Client: The target is a DUF3601 domain-containing protein from a Chitinophagaceae bacterium.

Target sequence: MTLQEFSLLPESDKATFVWSGKFQTYRNEEGFTIMLYKVEDFYVEVYYETNTNKRIAFIPIDKARRAELYFEFILN

Starting nanobody, numbered sequentially along the chain: QVQLVETGGGLVQAGGSLRLSCAASGRTSSIKHMAWFRQAPGTEREFVALIIENGLTHYADSVKGRFVISRDNDKNMAYLQMNSLKSEDTAIYYCGATLGPNISEDYLLKQVNYWGQGTQVTVSS

Modelled complex:
């Protein structure tokens, strides 16, 4: 499944795919905690509202965008 | 400078439940994330569950829907509620704590800074 095909899924199906993905790391943005998962050949950011941990969105990103957002994280 | 002590292990019948506790002491304010791992005889220590500093969680595929990790930062505790136990869950369970913010399921074992001594869980059929 491609990044674009993922983007078109209902939210429940997005949650199912991310549920079986490999957790990579997380980052903080103002008001959000963002958990990063690897799903097949792309990544998904799951946005949570920081104070409630309510899940807000699934944002698929490619490898280049992942490198931009997480360049300060060194993975071995 | 962080000590972790697991409790709550024991013998339980398949289908049963068990709750593990992990008490942290020492410089507990430096802990970022807490995790549970397990090791069966003749195998490598494997990831079970992770809880990050704000309480969000991640689980290994083999325990999803059956196990629940939680933490109480005020008491410096982490917990693992294990439900619907199977014989393949038999292992020594280890609590781990990380000081660094970077974590990844593939590398989490190397990222754990402190381990407990482990507690045995035995699931009989």
């Amino acid at each position: 499944m491609t990044l674009q095909e993922f983007s078109l899924l209902p939210e429940s199906d997005k949650a199912t795919f991310v549920w079986s993905g490999k957790f990579q790391t997380y980052r903080n943005e103002e008001g959000f905690t963002i958990m990063l998962y690897k799903v097949e050949d792309f990544y998904v950011e799951v946005y949570y509202e920081t104070n409630t941990n309510k899940r807000i969105a699934f944002i698929p990103i490619d490898k280049a965008r992942r490198a931009e957002l997480y360049f300060e994280f060194i993975l071995n | 400078q962080v000590q972790l002590v697991e409790t709550g292990g024991g013998l339980v019948q398949a289908g049963g439940s068990l709750r593990l506790s992990c008490a942290a002491s020492g410089r507990t304010s430096s802990i970022k994330h807490m995790a549970w791992f397990r090791q069966a005889p003749g195998t490598e220590r494997e990831f079970v569950a992770l809880i990050i500093e704000n309480g969000l969680t991640h689980y290994a595929d083999s325990v999803k829907g059956r196990f629940v990790i939680s933490r109480d930062n005020d008491k410096n505790m982490a917990y693992l509620q294990m439900n619907s136990l199977k014989s393949e869950d038999t292992a020594i369970y280890y609590c781990g704590a990380t000081l660094g913010p970077n974590i990844s399921e593939d590398y989490l074992l190397k990222q754990v800074n402190y381990w407990g001594q482990g507690t045995q869980v035995t699931v009989s059929s």

Consultant: None of these binders has been made or assayed, so every structure and binding effect here is a prediction.

Client: What happens with N54->S + L56->F + N102->S?

Consultant: The calculation disfavors it. In the starting binder, N54 of CDR2 hydrogen-bonds to target T33 and N53, while L56 nestles among target T33, M35, Y48 and N53. N102 of CDR3 rests against target F73. The variant has no reliable placement on the target, so its contacts are unknown. Phenylalanine may be too bulky and the serines too short, but their effects cannot be separated.

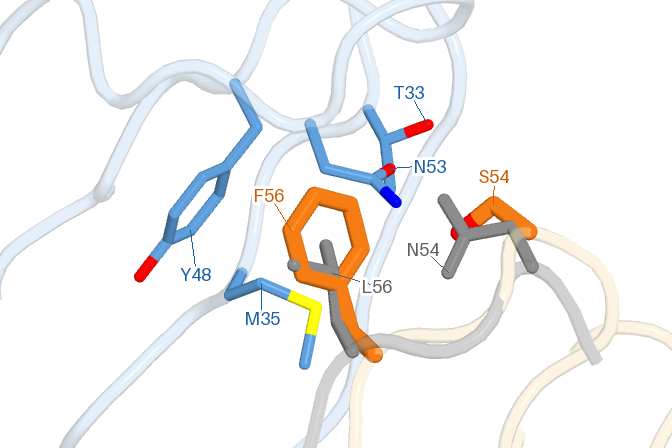
L56->F and N54->S near target T33, M35, Y48 and N53, with old side chains gray, new ones orange and target residues blue. Each close-up shows one of several predicted models, with close polar atoms joined by dashes; the text goes by what most predictions agree on, which may be fewer bonds.

Client: And L50->A alone?

Consultant: This is also disfavored. Binder L50, in CDR2, lies against target F23, an aromatic residue on a strand. With alanine, the model cannot settle on a bound arrangement. Shortening the leucine probably removes useful nonpolar cover from that ring.

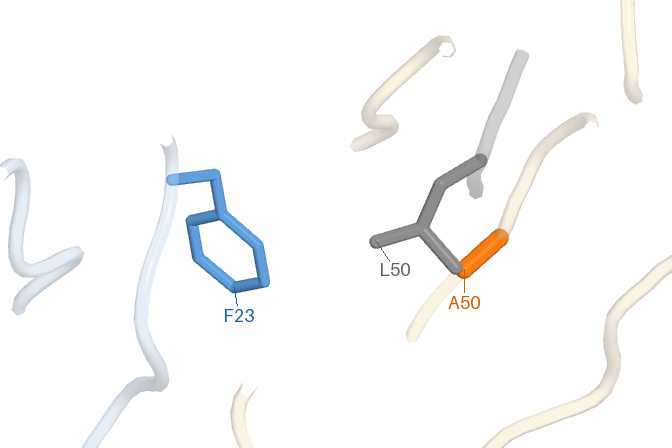
L50->A beside target F23.

Client: How does I52->E + L56->D + E105->V fare?

Consultant: It is disfavored by the calculation. Binder I52 leans on target Y26, L56 fills the patch around target M35 and Y48, and E105 in CDR3 makes a backbone hydrogen bond with target F23. The variant's position is uncertain. A plausible cost is placing carboxylates where hydrophobic side chains sit, since charges are expensive to take out of water.

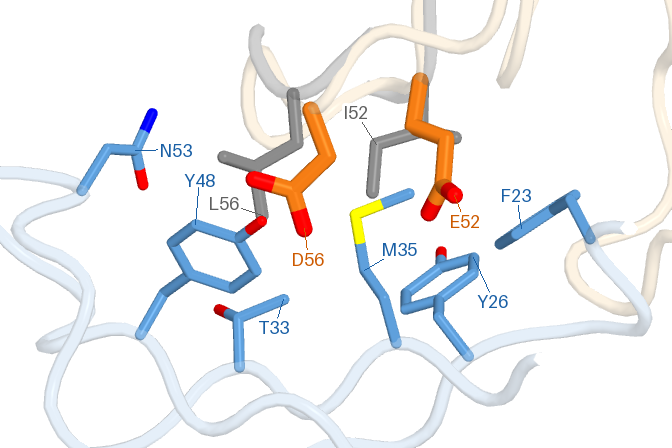
L56->D and I52->E, overlaid on the earlier design's pose, with target F23, Y26, T33, M35, Y48 and N53.

Client: What about E53->W + E105->V?

Consultant: The calculation disfavors this pair, so the starting design remains the baseline. Binder E53 hydrogen-bonds to target Y26, and tryptophan cannot accept a bond as a carboxylate does. Valine could in principle keep the backbone bond from binder 105 to target F23. No dependable complex emerges, however, and neither substitution can be singled out.

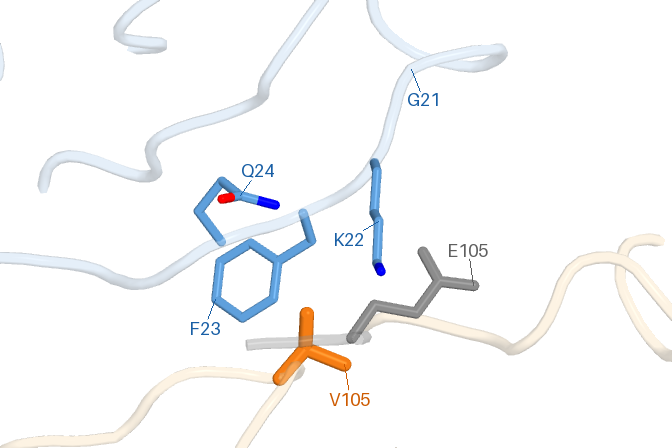
E105->V alongside target G21, K22, F23 and Q24.

Client: What does P101->S do?

Consultant: It is favored by the calculation and becomes the baseline. Binder P101, in CDR3, only grazes target T25 and Y26, and serine likewise just brushes Y26. The gains appear farther along the loop: binder D106 now touches and hydrogen-bonds to target N76, and binder Y107 meets target I74. Proline restricts the backbone, so removing it may let CDR3 settle more closely against the target.

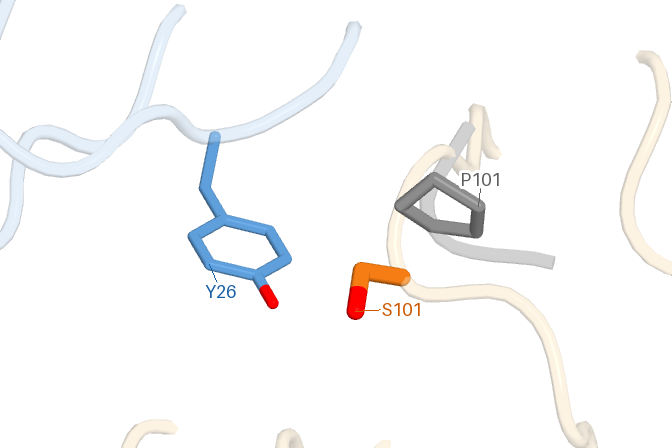
P101->S next to target Y26.

Client: How does H33->W + D106->M + Y107->I compare with that baseline?

Consultant: It is strongly disfavored. Binder H33, in CDR1, contacts and hydrogen-bonds to target Y26. D106 forms a salt bridge with target K22 and a hydrogen bond with target N76, while Y107 lies against target I74 and N76, bonding to the latter. The variant cannot be placed with confidence. Methionine cannot form the salt bridge and isoleucine lacks tyrosine's hydroxyl, so lost polar pairing is one likely reason.

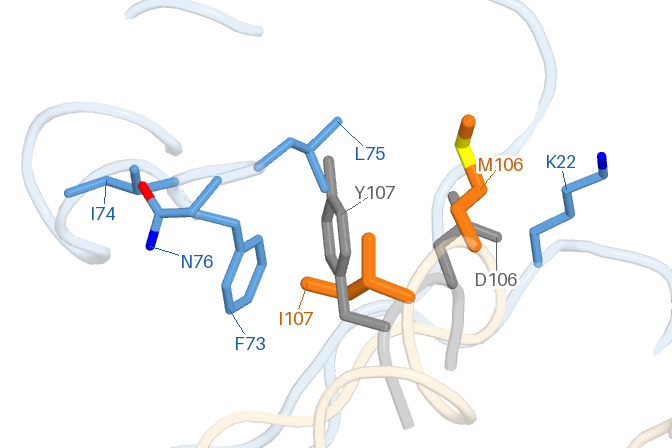
D106->M and Y107->I with target K22, F73, I74, L75 and N76.

Client: And L56->V?

Consultant: The calculation disfavors it heavily. Leucine spans target T33, M35, Y48 and N53, whereas valine yields no trustworthy bound structure. As this substitution stands alone, it shows how sensitive binder position 56 is. Valine is shorter and branches next to the backbone, which suggests that being hydrophobic is not enough without the matching shape.

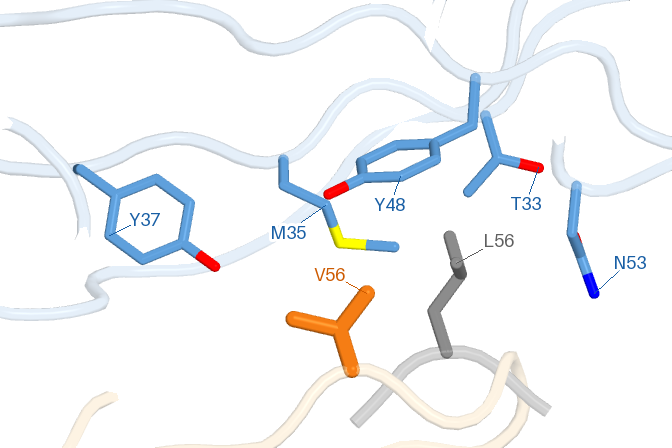
L56->V amid target T33, M35, Y37, Y48 and N53.

Client: What comes of L56->Q + N102->M + D106->F?

Consultant: This is strongly disfavored too. It replaces the binder's leucine by target M35 and Y48, its asparagine against target F73, and its aspartate paired with target K22 and N76. The modelled binding position is too uncertain to give new contacts. A polar amide may suit the leucine's site poorly, and phenylalanine cannot pair with a charge as aspartate does, but the individual costs are unknown.

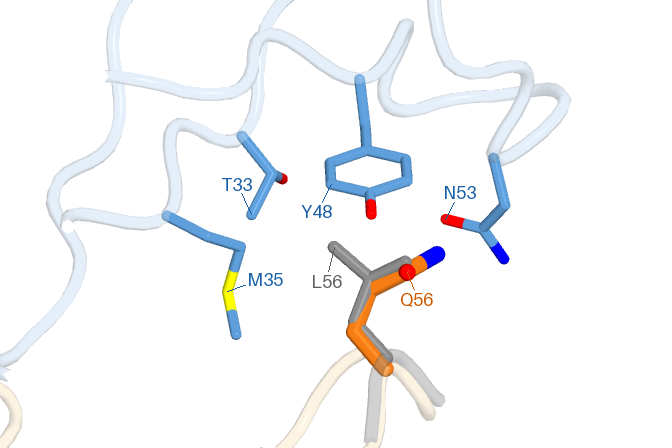
L56->Q with target T33, M35, Y48 and N53.

Client: What is the outcome for I52->V + H58->R + I103->Q?

Consultant: It is disfavored by a wide margin. In the baseline, binder I52 touches target Y26 and binder H58, also in CDR2, touches target F23. I103 of CDR3 contacts both rings and bonds through its backbone to target T25. No convincing arrangement is found for the variant. Smaller, charged and polar replacements may together weaken the nonpolar cover around these aromatic residues.

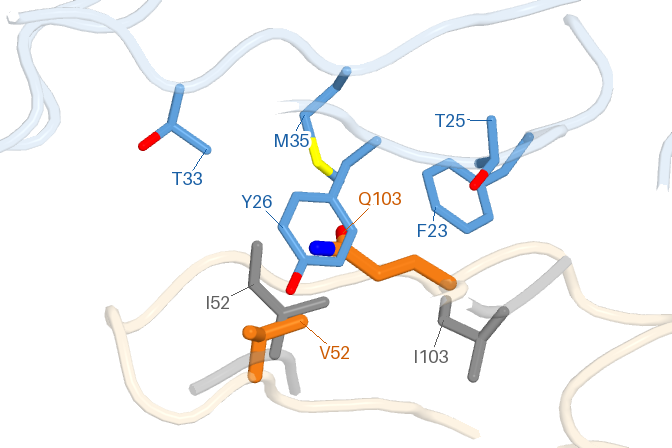
I103->Q and I52->V, superposed on the earlier design's pose, with target F23, T25, Y26, T33 and M35.

Client: What about H58->A + L99->V + E105->I?

Consultant: The calculation strongly favors it, and it becomes the baseline. Binder A58 still touches target F23, as histidine does, and position 99 in CDR3 has no lasting target contact with either residue. E105 lies against F23 in the outgoing baseline, while I105 contacts both F23 and target Q24 and makes a backbone hydrogen bond with Q24. The binder's framework K64 gains a bond to the backbone of target G21, although D106 loses its hold on target N76.

Isoleucine favors an extended backbone and offers a nonpolar surface, so it plausibly suits this strand. Still, the gain belongs to the three substitutions together.

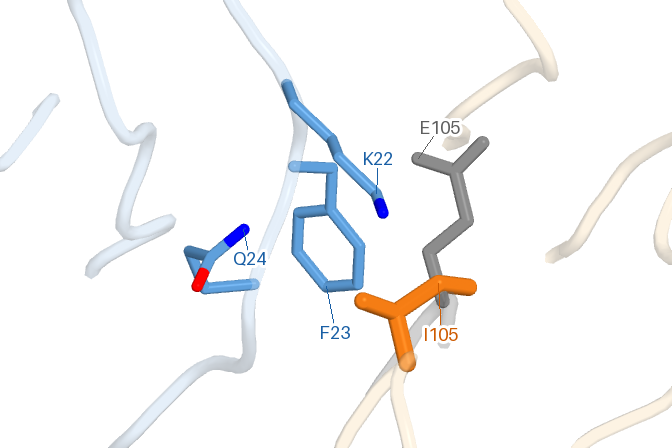
E105->I beside target K22, F23 and Q24.

Client: How does Q111->V do?

Consultant: It is strongly disfavored by the calculation. Binder Q111, in CDR3, only skims target N76, and valine makes no persistent contact. Binder Y107 even gains contact with N76. These contacts do not explain so large a setback.

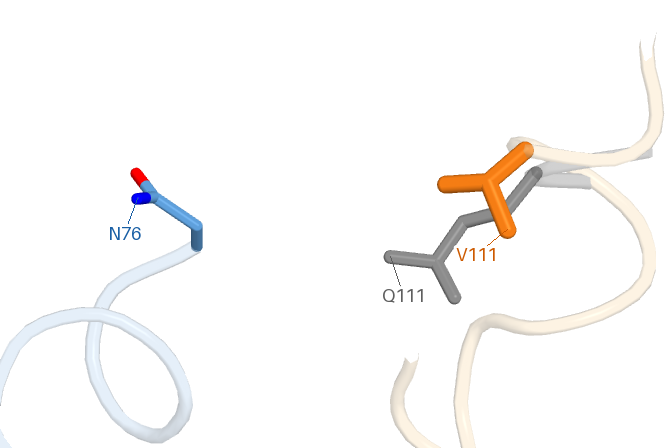
Q111->V near target N76.

Client: And L56->I?

Consultant: The calculation disfavors it. Isoleucine touches the same target residues as leucine, T33, M35, Y48 and N53, but nearby binder N54 loses a hydrogen bond to target N53. Moving the branch toward the backbone may nudge CDR2 out of place. That would agree with the valine trial, since both replacements branch at the beta carbon.

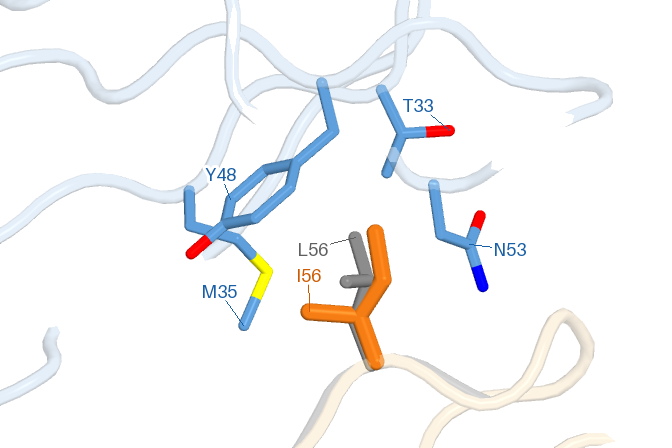
L56->I among target T33, M35, Y48 and N53.

Client: What happens with I105->T + Y107->K?

Consultant: That pair is disfavored. Binder T105 keeps the backbone bond with target Q24 and adds a bond to the backbone of target F23, but gives up isoleucine's close fit against both. Y107 only lightly touches target I74 and N76 in this baseline, whereas K107 rests against N76 and bonds to the backbones of target F73 and N76. The added hydrogen bonds may not repay the lost nonpolar contact, because polar groups must shed water to form them.

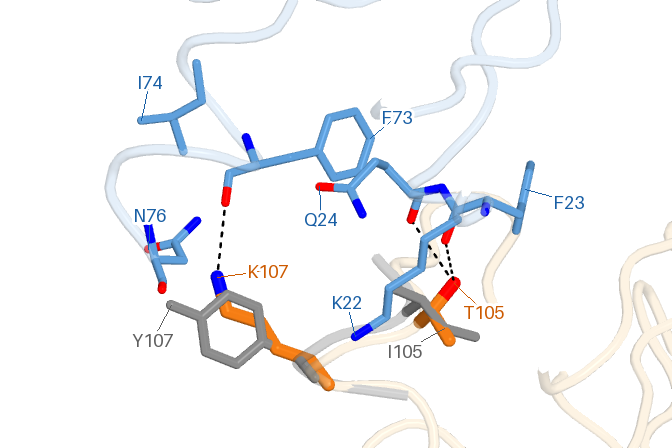
I105->T and Y107->K with target K22, F23, Q24, F73, I74 and N76.

Client: How about L50->P + N54->Q?

Consultant: The calculation comes out heavily against it. Binder P50 still touches target F23. The longer Q54 exchanges asparagine's side-chain bonds to target T33 and N53 for a bond to target N28, keeping the backbone bond to N53. Proline may distort the binder's strand at the start of CDR2, though this trial cannot separate that from the shifted bonding.

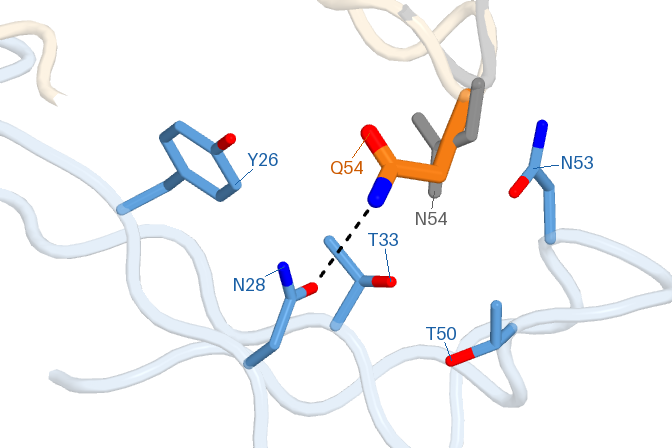
N54->Q with target Y26, N28, T33, T50 and N53.

Client: What does H33->N + N54->T give?

Consultant: It is favored by the calculation and is carried forward as the baseline. Binder N33 keeps histidine's contact and hydrogen bond with target Y26. Binder T54 retains the backbone bond to target N53 but drops the side-chain bonds to target T33 and N53, so those appear dispensable here. Meanwhile, binder E53 gains a hydrogen bond and close contact with Y26, and binder N102 bonds to the backbone of target E72. The smaller residue at 33 may let the loops close around Y26, but neither substitution is tried alone.

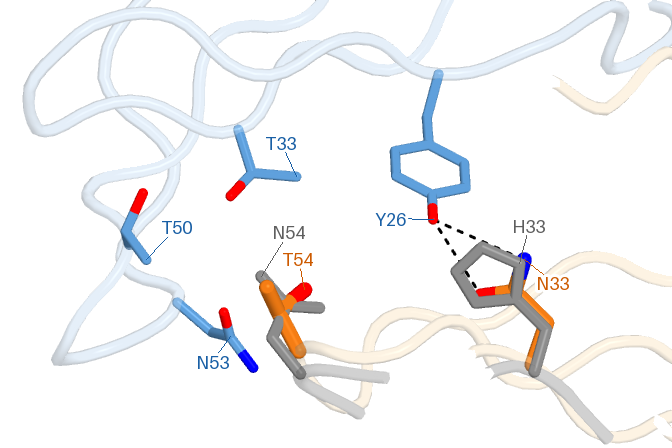
N54->T and H33->N with target Y26, T33, T50 and N53.

Client: And T57->A + I105->V?

Consultant: The calculation is about neutral, and the baseline stays. Binder position 57, in CDR2, only brushes target M35 and Y37 either way. V105 preserves isoleucine's contacts with target F23 and Q24, including the backbone bond. Binder S101 and N102 lose their bonds to target Y26 and E72, respectively, with no clear net cost. Valine thus seems acceptable here, which hints that its companion substitutions may account for the earlier E105->V setbacks.

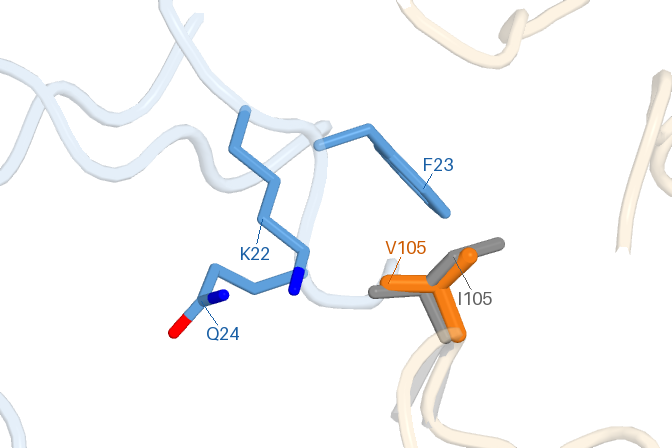
I105->V beside target K22, F23 and Q24.

Client: What about G55->T + I105->Y?

Consultant: It is strongly disfavored. Binder G55, in CDR2, scarcely reaches target N53, while threonine hydrogen-bonds to it. Y105 keeps the contacts with target F23 and Q24 and the backbone bond. Elsewhere, binder D106 loses its salt bridge with target K22, N102 its bond to target E72, and E53 its close contact with target Y26. The large ring may displace CDR3, or threonine may strain a turn that suits glycine.

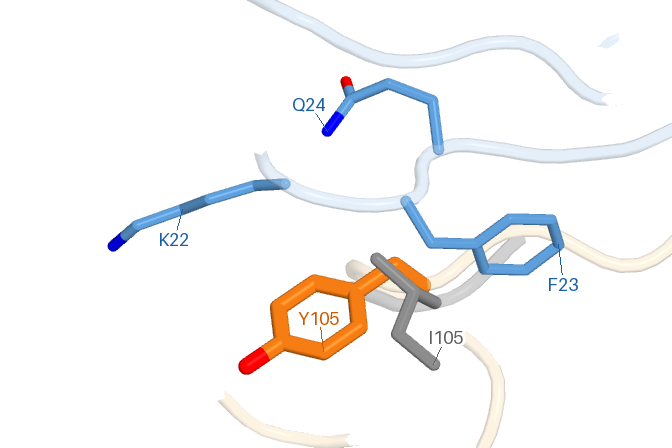
I105->Y alongside target K22, F23 and Q24.

Client: Which design is best overall?

Consultant: The one carrying H33->N + N54->T + H58->A + L99->V + P101->S + E105->I. The calculation strongly favors it over the start, and its predicted interface is confident.

Final sequence: QVQLVETGGGLVQAGGSLRLSCAASGRTSSIKNMAWFRQAPGTEREFVALIIETGLTAYADSVKGRFVISRDNDKNMAYLQMNSLKSEDTAIYYCGATVGSNISIDYLLKQVNYWGQGTQVTVSS

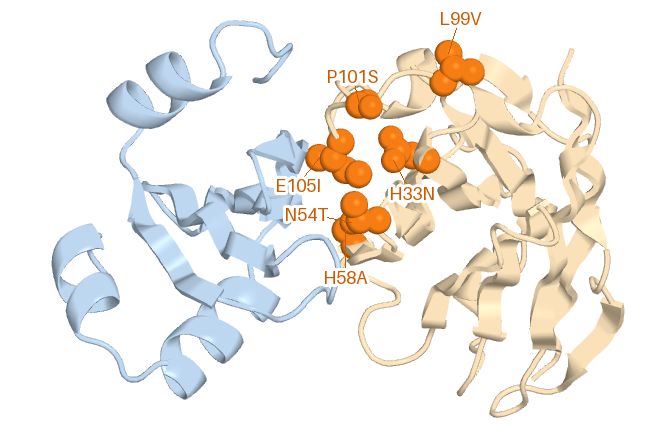
The whole final complex, with the target pale blue, the binder pale orange and side chains that differ from the start as orange spheres.

Client: What does this target want from a binder?

Consultant: The predictions favor nonpolar cover for its exposed strands. Target F23 is met by binder L50, A58 and I105, with isoleucine or valine suiting position 105, whose backbone pairs with target Q24. Target Y26 takes hydrophobic contact from binder I52 and I103 and hydrogen bonds from N33 and E53. The patch of target T33, M35, Y48 and N53 prefers leucine at binder 56 over the alternatives tried.

Around that core, the favored design has binder D106 pairing with target K22, Y107 against target I74, L75 and N76, and K64 bonding to the backbones of target W19 and G21. The predictions also favor serine over proline at binder 101 and glutamine over valine at 111.

They argue against shortening binder L50 or putting a beta-branched residue at 56. Less certainly, since these changes come in groups, they discourage charges at the hydrophobic contacts, proline at 50, a large ring at 105, removing the acid at 106, and trading a close nonpolar fit for extra hydrogen bonds.